# Nanobody substitutions against a DUF2795 domain-containing protein

The target, a DUF2795 domain-containing protein from the Terrabacteria group: MIMKQMWDKETQTHLREHMRWPATGKAILEACNLMAHVPEADRTRAKQKLNPTKTYRSVDDAMADLNR

The starting nanobody: QVQLQESGGGLVQAGGSLRLSCAASGRTSRIVAMGWFRQAPGKEREFVAAISLLGGITKYVDSVKGRFTISRDNSKNTVYLEMNSLKPEDTAVYYCGAMRRYRGGLTNPEDYDYWGQGTQVTVSS

The target site combines helical residues (His14, Glu17, His18, Ala27, Glu30, Ala31, Asn33, Leu34 and Met35) with loop residues (Met19, Arg20, Ala36 and His37). The nanobody reaches it through all three binding loops, CDR1 to CDR3, and is numbered sequentially, not by an antibody scheme.

Every structure and outcome here is a computational prediction, and none comes from an assay. Each candidate modifies the working design, the best so far, and is compared with it.

## Arginine 30 to tyrosine, tyrosine 102 to arginine

With Tyr30 and Arg102, the candidate ranks far lower and has no reliable modelled complex. Originally, Arg30 in CDR1 hydrogen-bonds to the target's Glu17 backbone. Tyr102 in CDR3 rests against target His18, Ala31, Leu34 and Met35, while its backbone bonds to those of His18 and Arg20. A charge may suit this largely nonpolar patch poorly, though either substitution could be responsible.

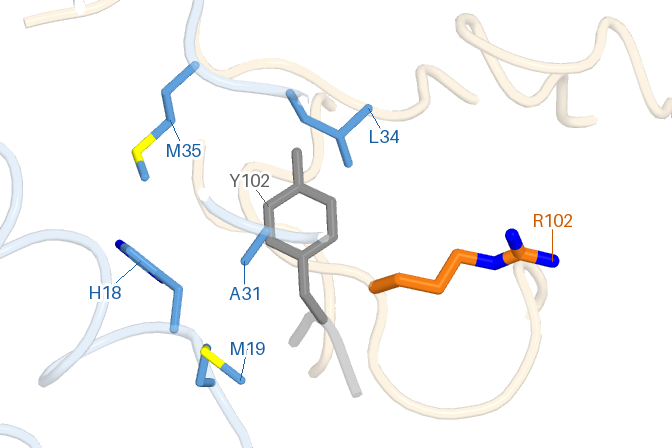
Tyrosine 102 to arginine beside target His18, Leu34 and Met35, with the old side chain gray, the new one orange and target residues blue. Each close-up shows one of several predicted models, with close polar atoms joined by dashes; the text counts only contacts that most of the models share.

## Arginine 100 to lysine, aspartate 113 to leucine

Predicted affinity falls sharply with Lys100 and Leu113, both in CDR3, and the binding position becomes uncertain. Arg100 only grazes target His18, whereas Asp113 forms a salt bridge with target Arg20. Lysine keeps its predecessor's charge but leucine cannot, making the salt bridge the likelier loss.

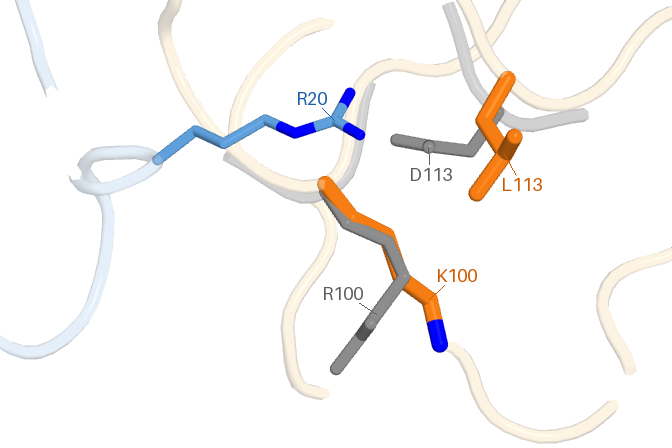
Arginine 100 to lysine and aspartate 113 to leucine, with target Arg20.

## Serine 52 to glutamine, tyrosine 102 to leucine

The pairing of Gln52 and Leu102 is predicted to be very damaging, leaving no trustworthy placement. Ser52 in CDR2 touches target Leu34 and hydrogen-bonds to its backbone. Glutamine may be too long for that bond, and leucine lacks the broad, flat ring of Tyr102.

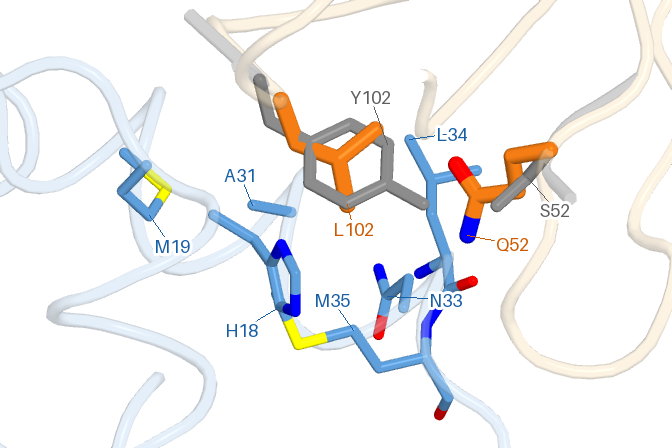
Serine 52 to glutamine and tyrosine 102 to leucine, overlaid on the earlier pose near target His18, Asn33 and Leu34.

## Arginine 101 to histidine, tyrosine 102 to methionine

His101 with Met102 ranks worse, and its docking is unresolved. Arg101 in CDR3 lies along target His18, Met19 and Arg20. Histidine may follow that stretch less well, while flexible methionine may be a poor stand-in for the rigid ring next door.

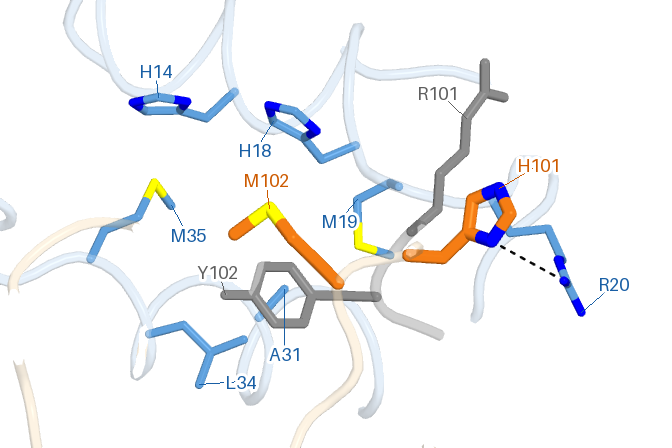
Arginine 101 to histidine and tyrosine 102 to methionine, with target His18, Met19, Arg20 and Leu34.

## Arginine 101 to isoleucine, arginine 103 to aspartate

Introducing Ile101 and Asp103 makes predicted affinity fall steeply. Arg103 in CDR3 leans on target Arg20 despite their like charges, so aspartate looks complementary, yet no dependable complex emerges. Isoleucine's branching near the backbone might disturb the loop, but the contacts do not settle the cause.

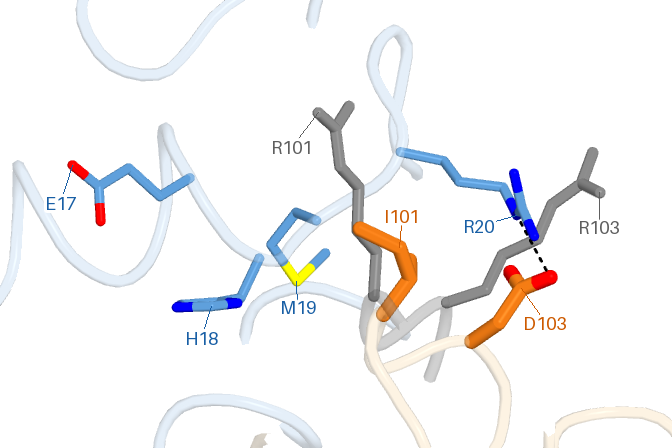
Arginine 101 to isoleucine and arginine 103 to aspartate, near target His18, Met19 and Arg20.

## Glycine 55 to alanine, leucine 106 to glutamate

The candidate carrying Ala55 and Glu106 ranks far worse and cannot be placed reliably. Gly55 in CDR2 shares a backbone hydrogen bond with target Leu34, which Leu106 in CDR3 also touches. Glutamate trades a hydrophobic partner for a charge, plausibly a greater cost than alanine's added methyl.

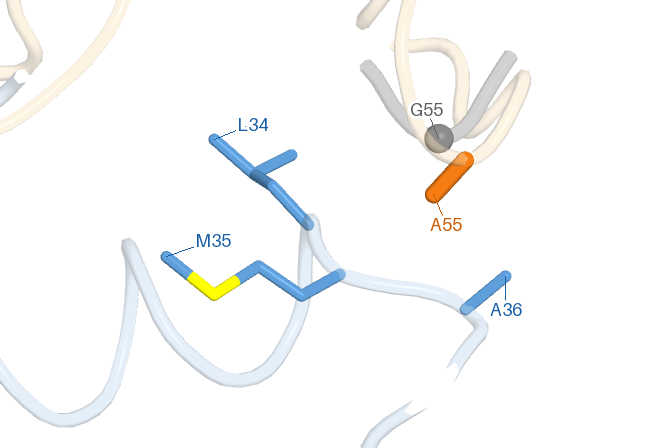
Glycine 55 to alanine beside target Leu34, Met35 and Ala36.

## Arginine 100 to tyrosine, tyrosine 102 to arginine

Exchanging these residues to give Tyr100 and Arg102 is predicted to be severely damaging, with no clear binding mode. Position 100 has only a glancing contact with target His18, so a ring there probably cannot replace the one at 102. Arg102 has now fared badly with two different partners.

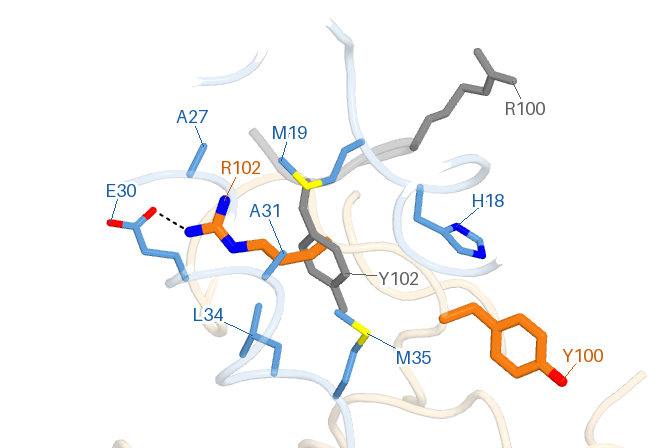
Arginine 100 to tyrosine and tyrosine 102 to arginine, with target His18, Glu30, Leu34 and Met35.

## Valine 32 to isoleucine

Ile32 alone ranks far lower, and the model loses a credible docking position. Val32 in CDR1 sits against target His18. Isoleucine has the same chemistry and just one more carbon, which suggests there is little spare room here.

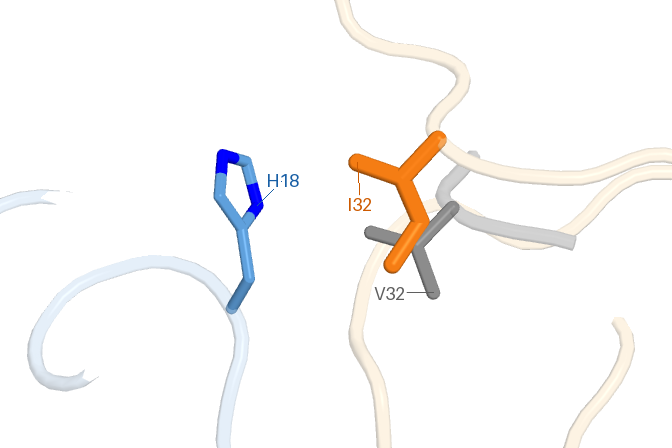
Valine 32 to isoleucine next to target His18.

## Tyrosine 102 to glutamate, leucine 106 to methionine

With Glu102 and Met106, predicted affinity falls a long way and the complex is poorly defined. Both original residues cover target Leu34. Methionine remains hydrophobic, so suspicion rests mainly on glutamate, which would put a charge where the ring meets nonpolar surface.

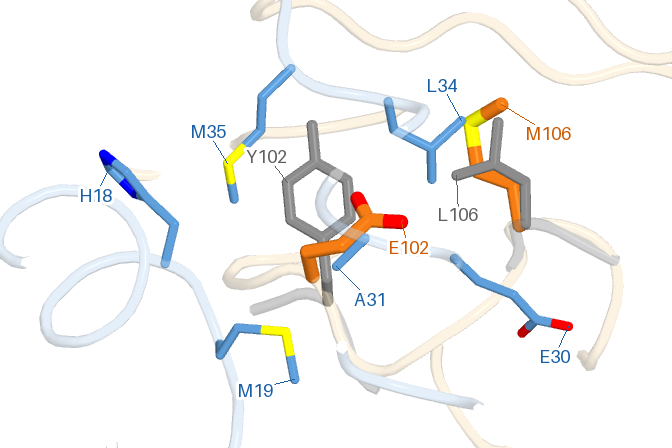
Tyrosine 102 to glutamate and leucine 106 to methionine, overlaid on the earlier pose near target Glu30, Leu34 and Met35.

## Leucine 54 to glutamine, aspartate 113 to threonine

Gln54 with Thr113 ranks lower, without a convincing bound arrangement. Leu54 in CDR2 gives target His18 a nonpolar neighbor, and Asp113 pairs with target Arg20. Glutamine is more polar and threonine is uncharged, so both interactions may suffer.

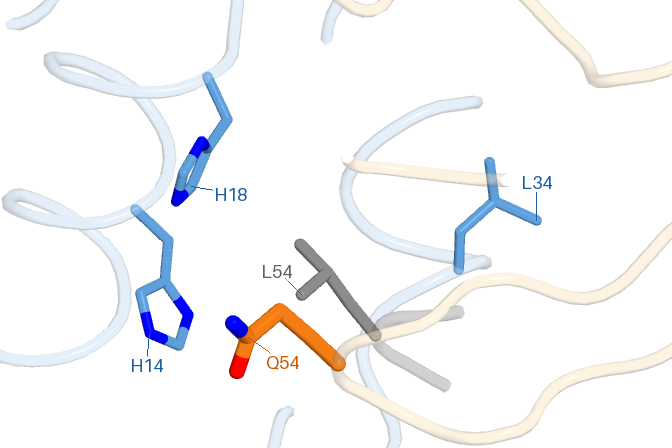
Leucine 54 to glutamine, with target His14, His18 and Leu34.

## Tyrosine 102 to phenylalanine

Phe102 is predicted to be advantageous and enters the working design. It retains the contacts with target His18, Ala31, Leu34 and Met35, and the backbone bonds to His18 and Arg20. The nanobody's Leu54 also gains contact with target Met35 and a backbone bond with Ala36. Only a hydroxyl is removed, suggesting that this patch prefers a purely nonpolar ring.

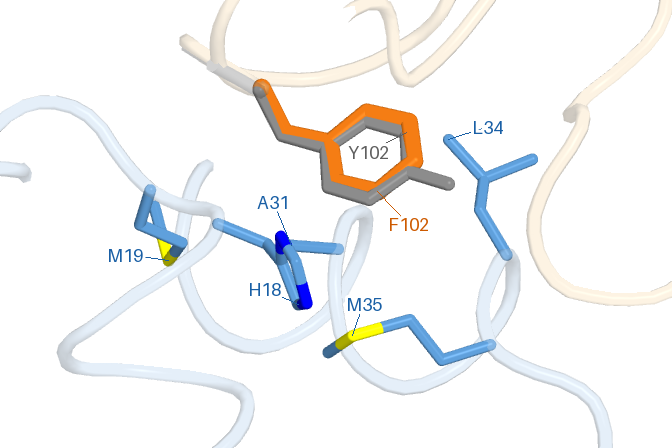
Tyrosine 102 to phenylalanine among target His18, Ala31, Leu34 and Met35.

## Arginine 30 to tyrosine, leucine 106 to phenylalanine

Adding Tyr30 and Phe106 ranks far worse than the working design and leaves the interface undetermined. Tyrosine may not reproduce Arg30's bond to the target's Glu17 backbone, and phenylalanine may be too bulky against target Leu34. Neither is tested alone.

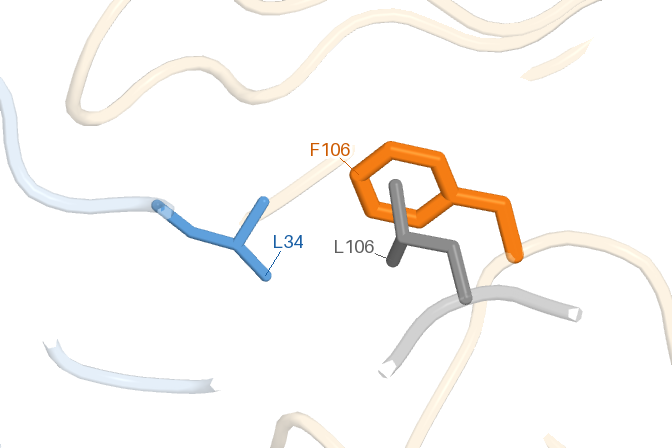
Leucine 106 to phenylalanine beside target Leu34.

## Arginine 101 to histidine, phenylalanine 102 to arginine

Predicted affinity falls heavily with His101 and Arg102, and no dependable structure results. In the working design, Arg101 also hydrogen-bonds to the target's Met19 backbone. This candidate replaces both that side chain and the central ring, again pointing to a poor match between Arg102 and the nonpolar patch.

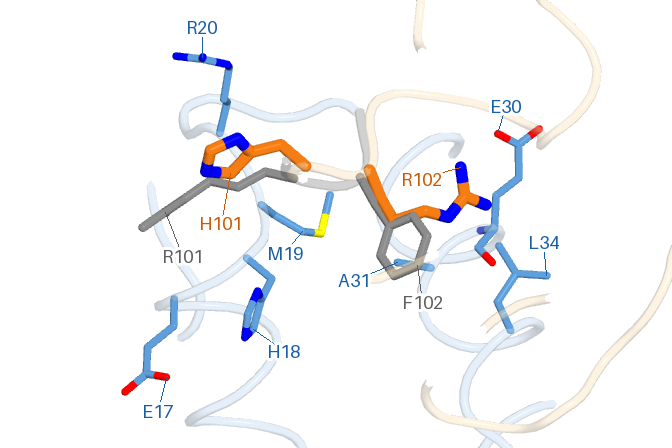
Arginine 101 to histidine and phenylalanine 102 to arginine, with target His18, Met19, Arg20 and Leu34.

## Leucine 54 to isoleucine, arginine 101 to leucine

Together, Ile54 and Leu101 rank higher, and both are carried forward. Ile54 keeps the contacts with target His18 and Met35 and the backbone bond to Ala36. Leu101 loses the bond to target Met19 but still lies along His18, Met19 and Arg20, while the nanobody's Lys59 newly touches target Leu34. Removing a positive charge near Arg20 may help, although the two contributions cannot be separated.

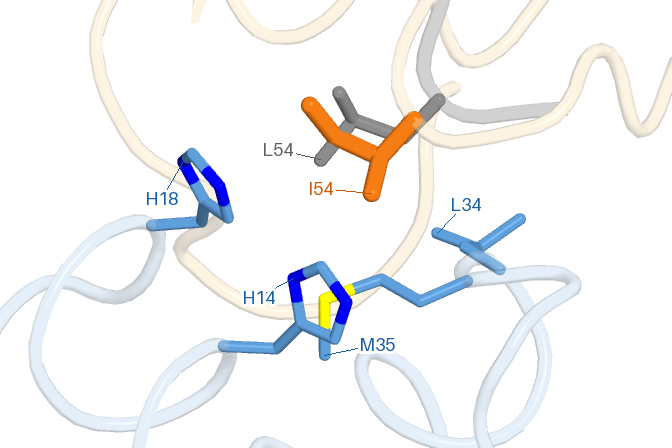
Leucine 54 to isoleucine, with target His18, Leu34 and Met35.

## Leucine 101 to arginine, leucine 106 to phenylalanine

Restoring Arg101 alongside Phe106 is predicted to be highly damaging, and the nanobody's position becomes uncertain. The leucines being replaced touch target His18 through Arg20 and target Leu34, respectively. Earlier working designs accommodate Arg101, whereas both candidates with Phe106 rank far lower, so crowding by the ring is the stronger suspect.

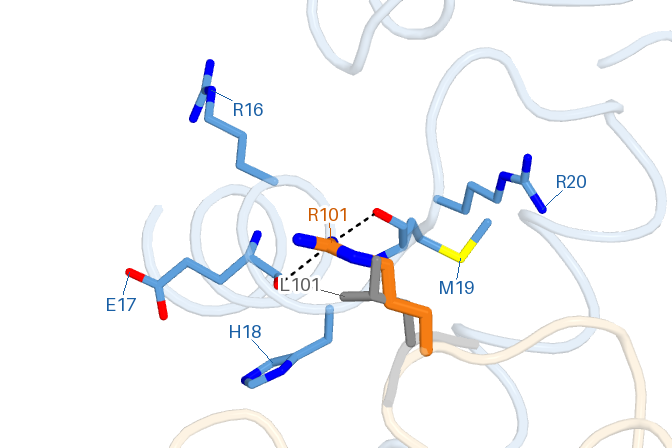
Leucine 101 to arginine near target His18, Met19 and Arg20.

## Glycine 55 to isoleucine, arginine 103 to serine

With Ile55 and Ser103, predicted affinity rises, and both join the working design. Gly55 by now only brushes target Ala36, while isoleucine covers Leu34, Met35 and Ala36. Ser103 replaces a like-charge encounter with a hydrogen bond to target Arg20, and Asp113's salt bridge, which had lapsed, returns.

The nanobody gives up Ile54's backbone bond and Ile57's contact with target Ala36, along with Lys59's contact with Leu34. Added nonpolar coverage and reduced repulsion plausibly outweigh these losses, but neither substitution is isolated. Room for isoleucine here also hints that Glu106 drove the earlier decline with Ala55.

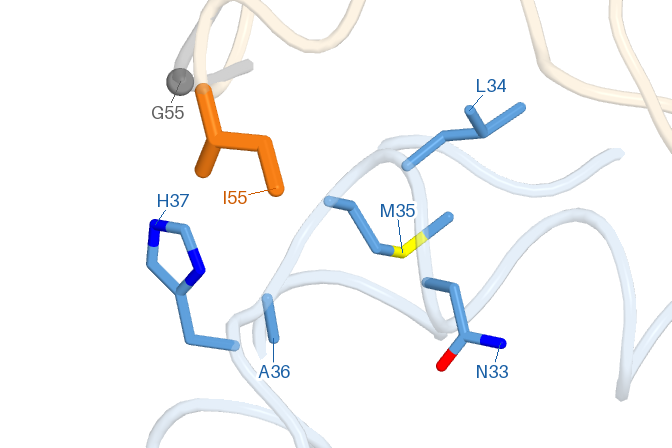
Glycine 55 to isoleucine beside target Leu34, Met35 and Ala36.

## Glycine 104 to serine

Ser104 ranks far lower and is not kept. Gly104 in CDR3 skims target Met19, Ala27, Glu30, Ala31 and Leu34, whereas serine brushes only Glu30. Neighboring Ser103 still touches target Arg20 but loses its hydrogen bond. Even a small side chain appears to push the loop away or restrict its shape.

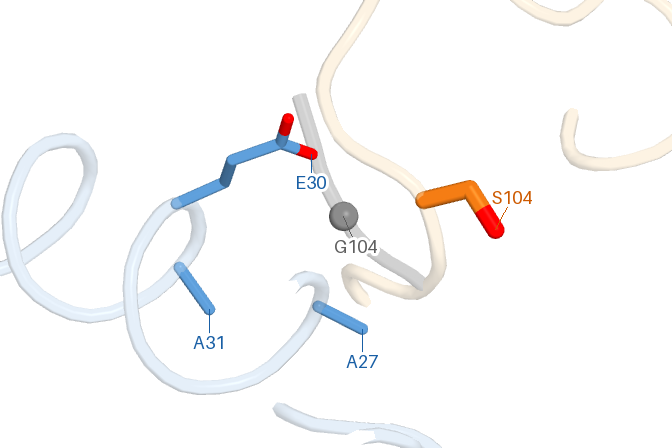
Glycine 104 to serine, with target Ala27, Glu30 and Ala31.

## The resulting design

The best design overall carries Ile54, Ile55, Leu101, Phe102 and Ser103. It ranks far higher than the start, and its interface is modelled with confidence.

Its sequence: QVQLQESGGGLVQAGGSLRLSCAASGRTSRIVAMGWFRQAPGKEREFVAAISLIIGITKYVDSVKGRFTISRDNSKNTVYLEMNSLKPEDTAVYYCGAMRLFSGGLTNPEDYDYWGQGTQVTVSS

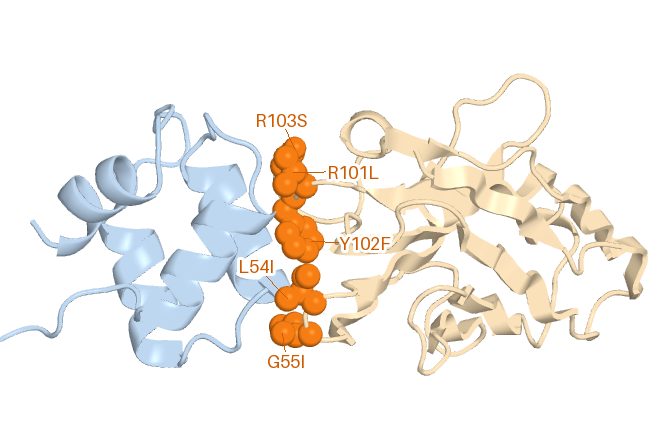
The final complex, with the target pale blue, the nanobody pale orange and side chains that differ from the start as orange spheres.

## What the target wants from a binder

The predictions favor a nonpolar aromatic ring at binder position 102, covering target His18, Ala31, Leu34 and Met35, with backbone bonds to His18 and Arg20. Aliphatic side chains surround it: Val32, Ile54 and Leu101 at target His18, and Ile55, Ile57 and Leu106 at Leu34.

Polar contacts complete the modelled interface. The binder's Ser52 bonds to the target's Leu34 backbone, and its Gly105 backbone bonds to Glu30. Around target Arg20, the favored arrangement is neutral residues at 101 and 103, with serine supplying a hydrogen bond and Asp113 a salt bridge.

The clearest things to avoid are extra bulk at Val32 and a side chain at Gly104, since a small addition at either sharply lowers predicted affinity on its own. Evidence from paired substitutions is less certain, but it argues against losing the ring at 102, putting a charge or ring at 106, and removing the negative charge at 113.